# Reading a Nanobody Interface: Mutations Against a Phage Tail Protein

The target was a phage tail protein, or possibly one domain of it. Tail proteins belong to the machinery with which a bacterial virus reaches and infects its host. The binder was a nanobody, a single antibody domain that makes most of its contacts through three loops, CDR1 to CDR3. Residues are numbered sequentially along each chain.

Target sequence: MSVLKNATGHFKDKLAGGLRKITVPEWKSDIYVKSAYSFATEQNIIKLQSEGKTVEALVETLIAKAMDPEGNAIFSKADKITLMTEVDPNVIIRVCADMNTPIDTLEDIGKNS

Starting nanobody: EVQLVESGGGLVQPGGSLRLSCAASGRTFNVVEMGWYRQAPGKGRELVAGIIEPLRTIGYADSVKGRFTISRDNAKNTLYLQMNSLRPEDTAVYYCAFLKLETSGGYSGLTYYWGQGTLVTVSS

A model of the two together, with the target as the first chain:
Amino acid sequence: MSVLKNATGHFKDKLAGGLRKITVPEWKSDIYVKSAYSFATEQNIIKLQSEGKTVEALVETLIAKAMDPEGNAIFSKADKITLMTEVDPNVIIRVCADMNTPIDTLEDIGKNS
Amino acid sequence: EVQLVESGGGLVQPGGSLRLSCAASGRTFNVVEMGWYRQAPGKGRELVAGIIEPLRTIGYADSVKGRFTISRDNAKNTLYLQMNSLRPEDTAVYYCAFLKLETSGGYSGLTYYWGQGTLVTVSS
Repeated sequence: MSVLKNATGHFKDKLAGGLRKITVPEWKSDIYVKSAYSFATEQNIIKLQSEGKTVEALVETLIAKAMDPEGNAIFSKADKITLMTEVDPNVIIRVCADMNTPIDTLEDIGKNS
Repeated sequence: EVQLVESGGGLVQPGGSLRLSCAASGRTFNVVEMGWYRQAPGKGRELVAGIIEPLRTIGYADSVKGRFTISRDNAKNTLYLQMNSLRPEDTAVYYCAFLKLETSGGYSGLTYYWGQGTLVTVSS
């Protein structure tokens, strides 16, 4: 039994608790989020932030993390321009904030480098 | 409606340290990003470090990772940039910036607010 197999099994067990529902009245919909995401998911968002692409980082967070009840992505990369130009940014920002709370409180003020 | 005032710039030798401060006043609610940007002579303005509130993340430009640390003091409404191991390439005017979500009537939008900048010169 490899350490890698044990590591992947641990992550699968952590995710077995299901999805958290977020109600979005403006979209007449519920969206769902996982309890955790892989480094690959987070790395793309972090890269956009390090490039100063804040609006893109917010939209890509929505695309990468918003799920239907079955755990399938509800947005795709093809939706990026529409999300950036035809959707109320107030709603996108609120949904992003809800999706990331309470996932990681260790990133509080002044600790990251 | 938001006023940002930077301080802490100056002349420093390579390898030295500086701490920049940004005092924020006025309507400081609905801030989506608090960040430090810089502009070297003849170049465009670039991100140095930023906090994106809805993502609960901090991003650093690759050129400053491990040397610079952004932080904030919410009680004092102040944003900081600790700059260590300074290099001549870090010479620039450093700007504090807040990205704010503006909502009024039926319109929402994102607006950057900028300070006047503080000069950092890294030279022997």

The site on the target was largely helical. Its nonpolar part included the target's Ala57, Leu58, Ile93, Cys96 and Ala97, while the target's Gln49, Ser50, Thr54, Asp88 and Asn90 offered polar groups. In the starting design, binder Pro54 and Leu55 in CDR2 covered much of the nonpolar surface, and Leu101 in CDR3 added to it. Binder Glu33 and Thr57 hydrogen-bonded to target Thr54 and Gln49.

The structures and the outcomes below were all computed, and no binding has been tested in the laboratory. Each design was compared with the incumbent, the best design up to that point. Every section gives the mutations and the old contacts first, so that the outcome can be guessed before reading on.

## Leucine 55 to aspartate, glycine 59 to proline

Both mutations were in CDR2. Binder Leu55 had packed against target Ala57, Leu58 and Thr61, and Gly59 had made only slight contact with target Gln49. In this design the modelled interaction got much weaker, and the incumbent was kept. The model could not place the variant confidently, so no new contacts can be read. A likely reason is that aspartate brought a negative charge to a mostly nonpolar patch, though the proline may have contributed.

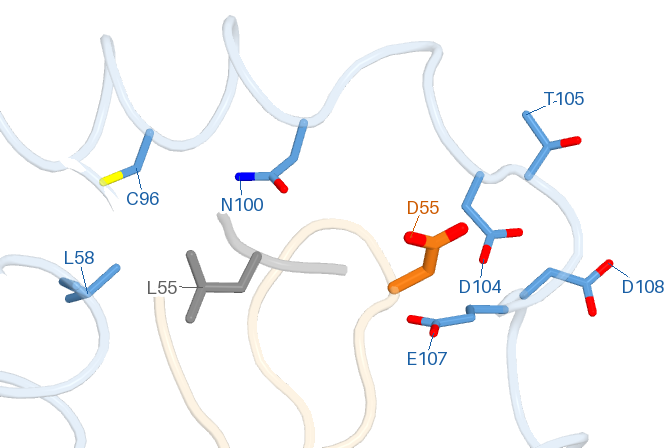
Leucine 55 to aspartate, with the variant laid onto the earlier design's pose: old side chain gray, new one orange, and target residues, including Leu58, Cys96 and Asn100, blue. In every panel, a dashed line is a polar contact in that particular model; the description keeps to bonds found in a majority of the models.

## Glutamate 33 to threonine, threonine 57 to histidine

Binder Glu33, in CDR1, had hydrogen-bonded to target Thr54 and packed against it. Binder Thr57, in CDR2, had bonded to target Gln49 through both its backbone and its side chain. With both residues replaced, the predicted interaction became much weaker, so the incumbent stayed. Again no reliable placement emerged. Threonine is shorter than glutamate and uncharged, so the bond to Thr54 was perhaps lost, but this design could not separate that effect from the histidine's.

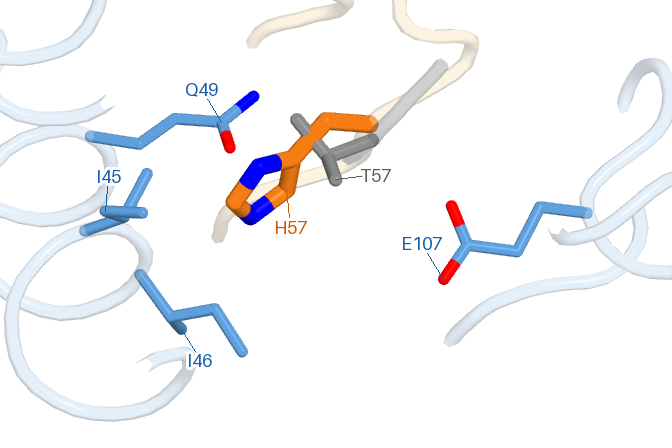
Threonine 57 to histidine, with the variant laid onto the earlier design's pose, near target Ile45, Ile46 and Gln49.

## Valine 32 to tryptophan, glycine 50 to leucine

Binder Val32, in CDR1, had packed on target Ile93. Gly50, in CDR2, had only brushed target Gln49. The result was a much weaker modelled interaction, and neither mutation was carried forward. The variant's position was too uncertain to show new contacts. Both replacements were far larger than the residues they displaced, so crowding is a reasonable guess.

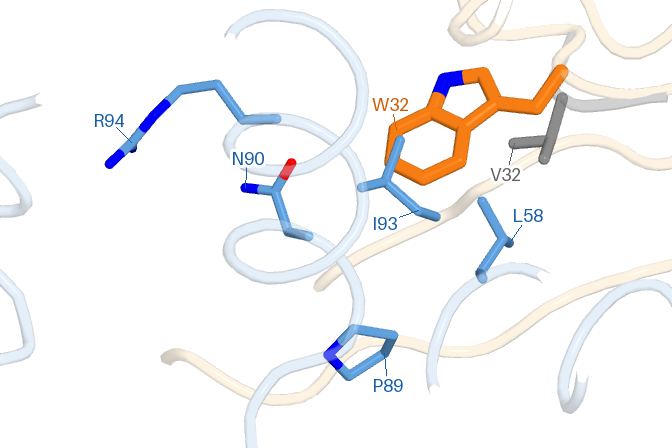
Valine 32 to tryptophan, with the variant laid onto the earlier design's pose, near target Leu58, Pro89, Asn90 and Ile93.

## Leucine 55 to tyrosine, leucine 101 to tyrosine

Here two leucines became tyrosines. Binder Leu55 had packed on target Ala57, Leu58 and Thr61, and binder Leu101, in CDR3, on target Asn90 and Ile93. Much weaker was the prediction once more, and the incumbent held. No trustworthy set of contacts came out of the model. Tyrosine is bulkier than leucine and carries a polar hydroxyl, which may have suited these spots poorly, but the pair does not show which position mattered more.

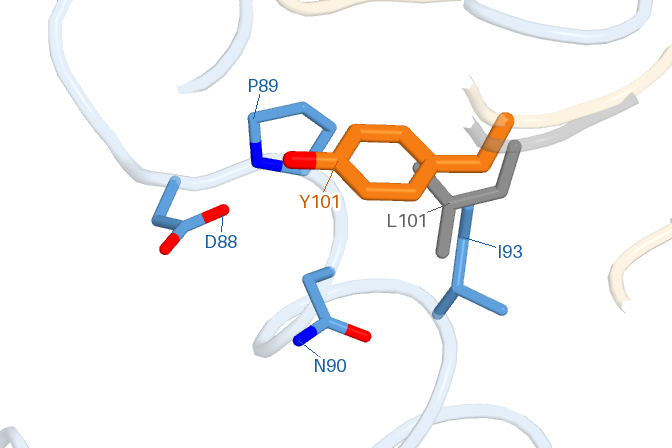
Leucine 101 to tyrosine, with the variant laid onto the earlier design's pose, near target Asp88, Pro89, Asn90 and Ile93.

## Proline 54 to methionine, arginine 56 to leucine

Binder Pro54 had packed on target Leu58, Ile93, Cys96 and Ala97, the nonpolar centre of the site. Its near neighbour Arg56 had touched target Asn100 and Thr101 only lightly. The modelled interaction weakened greatly, leaving the incumbent in place. The new contacts could not be assigned with confidence. Methionine is nonpolar too, so loss of greasy character does not explain the result; its greater flexibility might, as might the loss of arginine's charge.

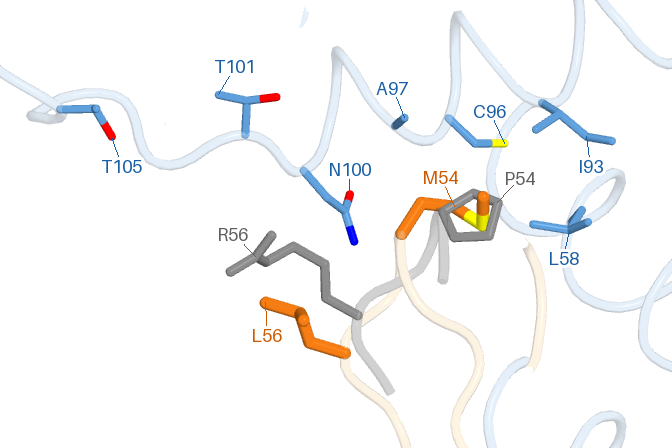
Proline 54 to methionine and arginine 56 to leucine, near target Leu58, Ile93, Cys96, Ala97, Asn100 and Thr101.

## Glycine 59 to aspartate, threonine 103 to alanine

Neither old residue did much at the interface: binder Gly59 made slight contact with target Gln49, and Thr103, in CDR3, had no steady partner. Even so, this design was predicted to interact much more weakly, and the incumbent remained. With no dependable placement of the variant, the contacts offer little explanation. The added bulk and charge at position 59 may have been unwelcome.

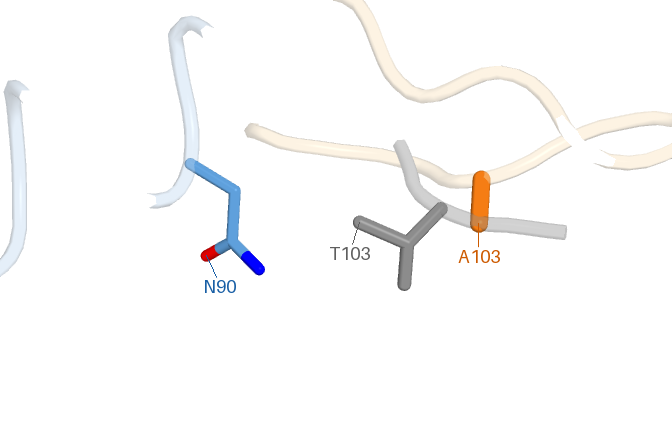
Threonine 103 to alanine, with the variant laid onto the earlier design's pose, near target Asn90.

## Proline 54 to serine, leucine 110 to proline

Pro54 was tested again, with its packing on target Leu58, Ile93, Cys96 and Ala97 at stake. Binder Leu110, in CDR3, had lightly touched target Val55 and Ile93. Predicted binding fell sharply, and both mutations were dropped. The modelled placement was again unreliable. Serine is small and polar, so it probably covered the nonpolar surface less well, although the new proline in CDR3 could also have disturbed its loop.

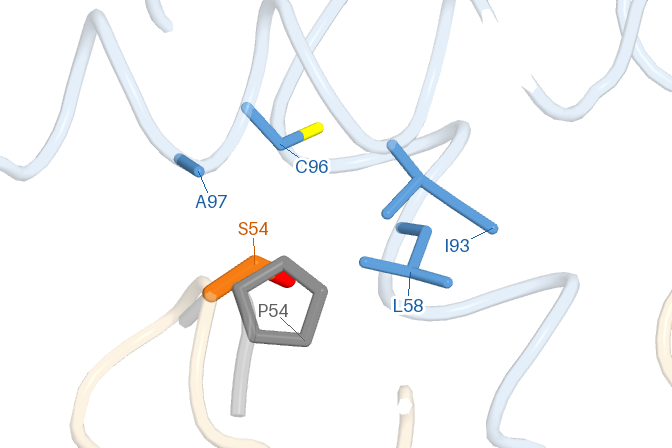
Proline 54 to serine, near target Leu58, Ile93, Cys96 and Ala97.

## Isoleucine 52 to threonine, leucine 101 to isoleucine

Binder Ile52, in CDR2, had packed on target Gln49 and Thr54, and binder Leu101 on target Asn90 and Ile93. The changes were modest in size, but the modelled interaction still got much weaker, and the incumbent stood. No firm contacts could be read. Threonine gives up some nonpolar surface, while isoleucine keeps leucine's size and alters only its shape. Either change could have mattered.

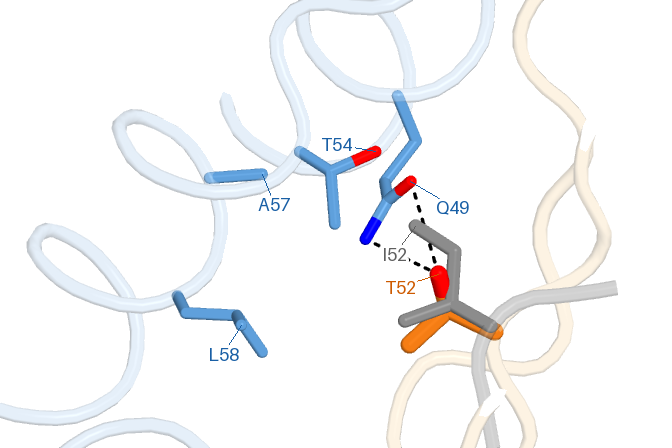
Isoleucine 52 to threonine, near target Gln49, Thr54, Ala57 and Leu58.

## Arginine 56 to glycine, isoleucine 58 to proline

Both residues sat at the edge of the contact in CDR2. Binder Arg56 had touched target Asn100 and Thr101 lightly, and Ile58 had done the same with target Gln49. The computed interaction was much weaker with the two replaced, and the incumbent was retained. The model gave no settled arrangement. Glycine loosens a chain and proline stiffens it, so the loop's shape may have suffered more than its few contacts.

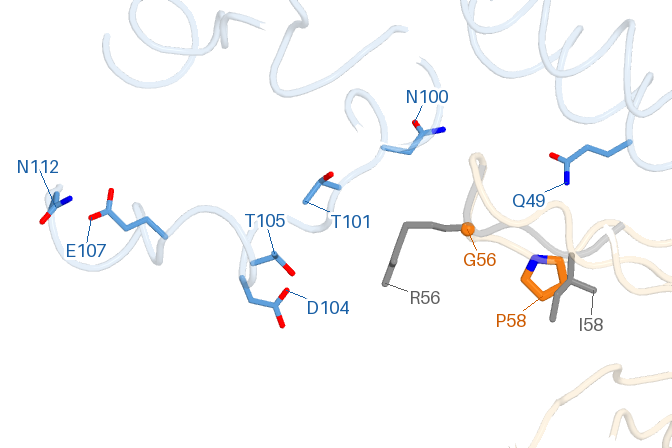
Arginine 56 to glycine and isoleucine 58 to proline, near target Gln49, Asn100 and Thr101.

## Leucine 99 to phenylalanine, tyrosine 112 to threonine

In CDR3, binder Leu99 had packed on target Thr54, and Tyr112 had lightly touched the same residue. A much weaker modelled interaction followed, so the incumbent was unchanged. The variant's contacts were too uncertain to interpret. One mutation added an aromatic ring and the other removed one, which may have upset the packing around Thr54.

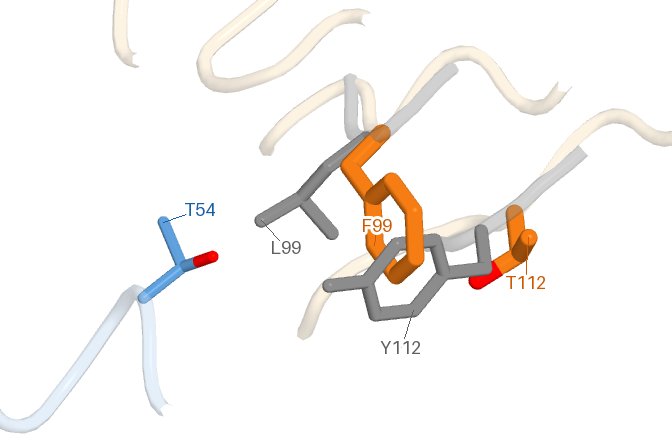
Leucine 99 to phenylalanine and tyrosine 112 to threonine, near target Thr54.

## Proline 54 to aspartate, tyrosine 112 to phenylalanine

Binder Pro54 had the same four nonpolar neighbours on the target as before, and Tyr112 had its slight contact with target Thr54. The prediction was for a much weaker interaction, and the incumbent survived. No confident contacts were available. A negative charge facing Leu58, Ile93, Cys96 and Ala97 is the likelier problem, since the tyrosine lost only its hydroxyl.

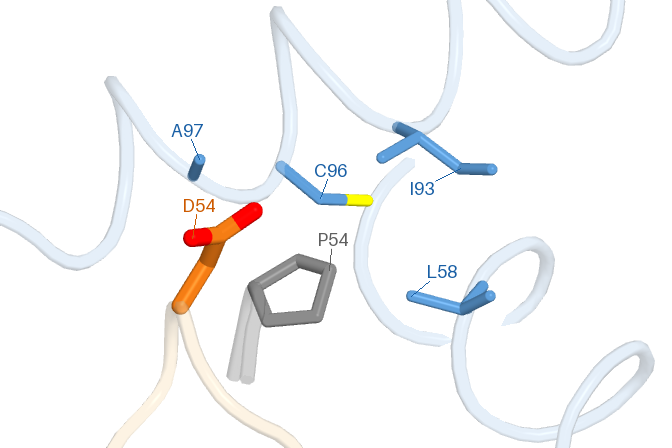
Proline 54 to aspartate, with the variant laid onto the earlier design's pose, near target Leu58, Ile93, Cys96 and Ala97.

## Glycine 50 to asparagine, threonine 57 to histidine

Both mutations faced target Gln49. Binder Gly50 had only brushed it, while Thr57 had bonded to it through backbone and side chain. This time the modelled interaction got stronger, and the design became the new incumbent, carrying Asn50 and His57.

Asn50 now hydrogen-bonded to target Gln49. His57 kept its backbone bond to Gln49 and packed on target Ile46. Elsewhere, the backbone of binder Pro54 gained a bond to target Asn100, Leu55 exchanged Ala57 for Ile45, and Leu110 packed on Pro89. Asparagine probably helped by offering a polar side chain to a polar partner. The histidine had also been present in an earlier, weaker design, so its effect seems to depend on what accompanies it.

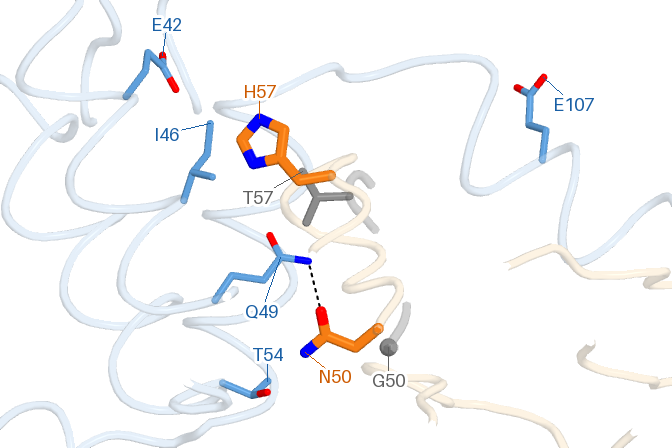
Threonine 57 to histidine and glycine 50 to asparagine, near target Glu42, Ile46, Gln49 and Thr54.

## Glutamate 53 to isoleucine, serine 104 to glycine

Neither binder Glu53, in CDR2, nor Ser104, in CDR3, had a steady contact with the target. The predicted interaction nevertheless became stronger, and Ile53 and Gly104 joined the incumbent.

The new residues made no steady contacts either. The visible changes lay nearby: His57 gained a hydrogen bond to target Glu42, and Leu55 packed on Ala57 again while losing Ile45. How the mutations led to these shifts is not clear from the contacts, and the two were not tested apart.

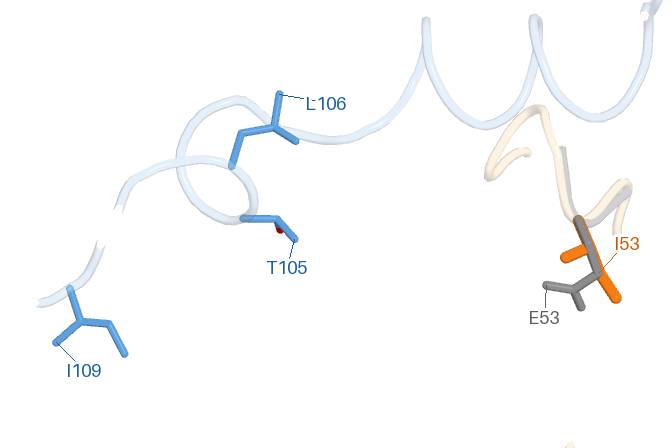
Glutamate 53 to isoleucine, near target Thr105, Leu106 and Ile109.

## Proline 54 to phenylalanine, arginine 56 to glycine

By now binder Pro54 packed on target Leu58, Ile93, Cys96 and Ala97 and held a backbone bond to Asn100. The side chain of Arg56 bonded to the backbone of Asn100 and packed on Asn100 and Pro102. Replacing both made the modelled interaction much weaker, and the incumbent was kept.

Phe54 still packed on Leu58, Cys96 and Ala97, and also on Asn100, but lost Ile93 and the backbone bond. Gly56 had no steady contact, and Leu55 lost Ala57 and Leu58. Asn50 gained a side-chain bond to the backbone of Gln49, which did not make up the difference. The larger ring and the missing arginine are both plausible causes.

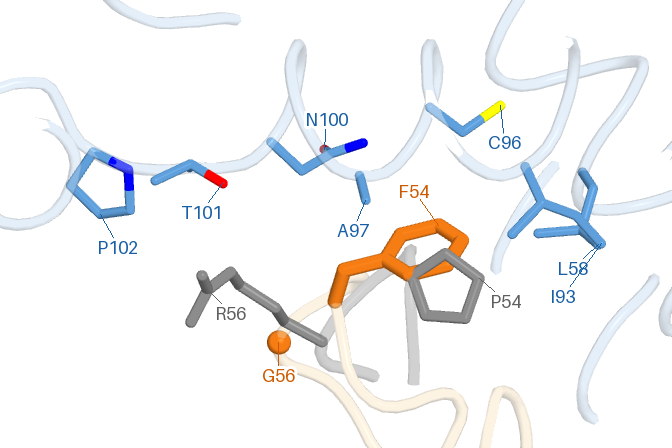
Proline 54 to phenylalanine and arginine 56 to glycine, near target Leu58, Ile93, Cys96, Ala97, Asn100 and Pro102.

## Proline 54 to leucine, leucine 101 to methionine

Here one nonpolar residue replaced another at both sites. Binder Pro54 had the contacts just described, and Leu101 packed on target Pro89 and Asn90. Despite the mild chemistry, the modelled interaction came out much weaker, and the incumbent did not change.

Leu54 kept Ile93, Ala97 and the backbone bond to Asn100, but lost Leu58 and Cys96. Met101 kept its partners and added Ile93. Arg56 lost Pro102, while Asn50 gained a bond to the backbone of Gln49. These modest changes do not fully account for so large a drop.

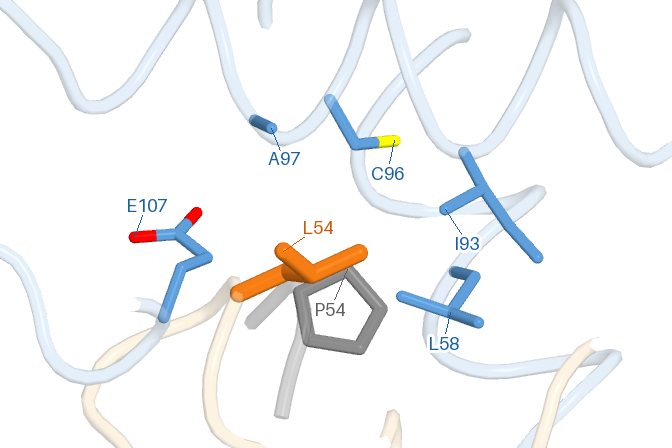
Proline 54 to leucine, near target Leu58, Ile93, Cys96 and Ala97.

## Leucine 55 to threonine, glycine 59 to glutamine

Binder Leu55 packed on target Ala57, Leu58 and Thr61, and Gly59 brushed Gln49. The modelled interaction was much weaker with these mutations, and the incumbent remained. The model did not settle on a placement. Threonine is smaller and more polar than leucine, so it probably filled the nonpolar patch less well, while glutamine added bulk where glycine had been.

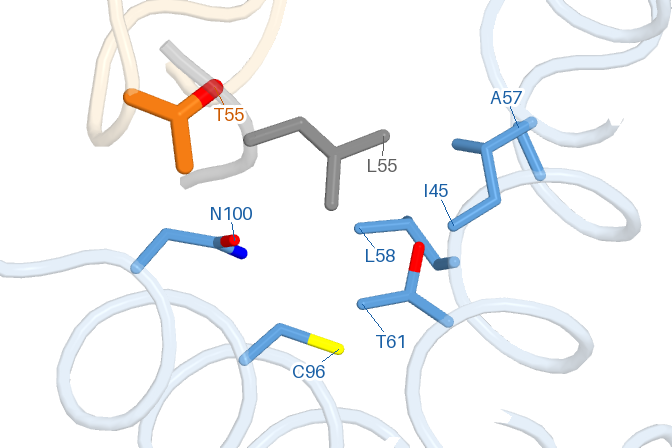
Leucine 55 to threonine, with the variant laid onto the earlier design's pose, near target Ile45, Ala57, Leu58 and Thr61.

## The best design

The best design overall was the incumbent carrying Asn50, Ile53, His57 and Gly104. Its modelled interaction was much stronger than the starting design's, though confidence in the predicted interface was only moderate.

Final nanobody: EVQLVESGGGLVQPGGSLRLSCAASGRTFNVVEMGWYRQAPGKGRELVANIIIPLRHIGYADSVKGRFTISRDNAKNTLYLQMNSLRPEDTAVYYCAFLKLETGGGYSGLTYYWGQGTLVTVSS

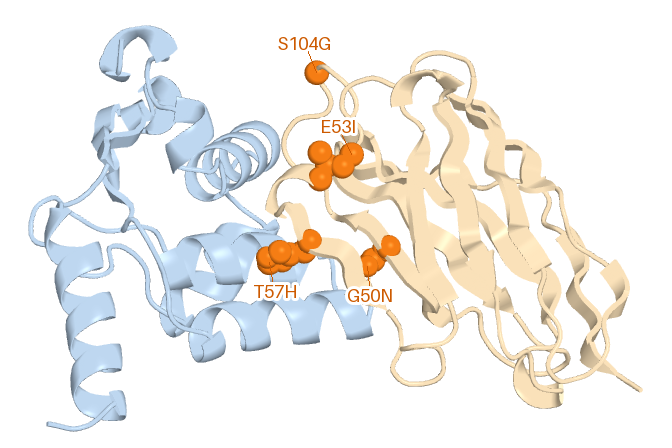
The whole final complex, with the target pale blue, the binder pale orange, and the side chains that differ from the start shown as orange spheres.

## What this target wants from a binder

The predictions favored a compact nonpolar centre in CDR2. Proline at binder position 54 faced target Leu58, Ile93, Cys96 and Ala97, and no replacement, whether polar, charged, aromatic or flexible, matched it. Leucine at 55 was similarly hard to replace: aspartate, tyrosine and threonine all accompanied much weaker predictions. Leucine at 101 also outlasted tyrosine, isoleucine and methionine. Every one of these mutations came with a partner, so the pattern is suggestive rather than proven.

Around that centre, the predictions favored polar side chains that match polar neighbours. Asparagine at 50 and histidine at 57, taken together, suited target Gln49, and the histidine later reached Glu42. Glutamate at 33, facing Thr54, and arginine at 56, facing Asn100, look worth keeping, though neither was tested alone.

The things to avoid are charge or extra polarity against the nonpolar patch, and bulk or proline at position 59, where glycine was never bettered. Isoleucine at 53 and glycine at 104 are a reminder that residues without steady contacts can still accompany a stronger prediction, for reasons the contacts do not reveal.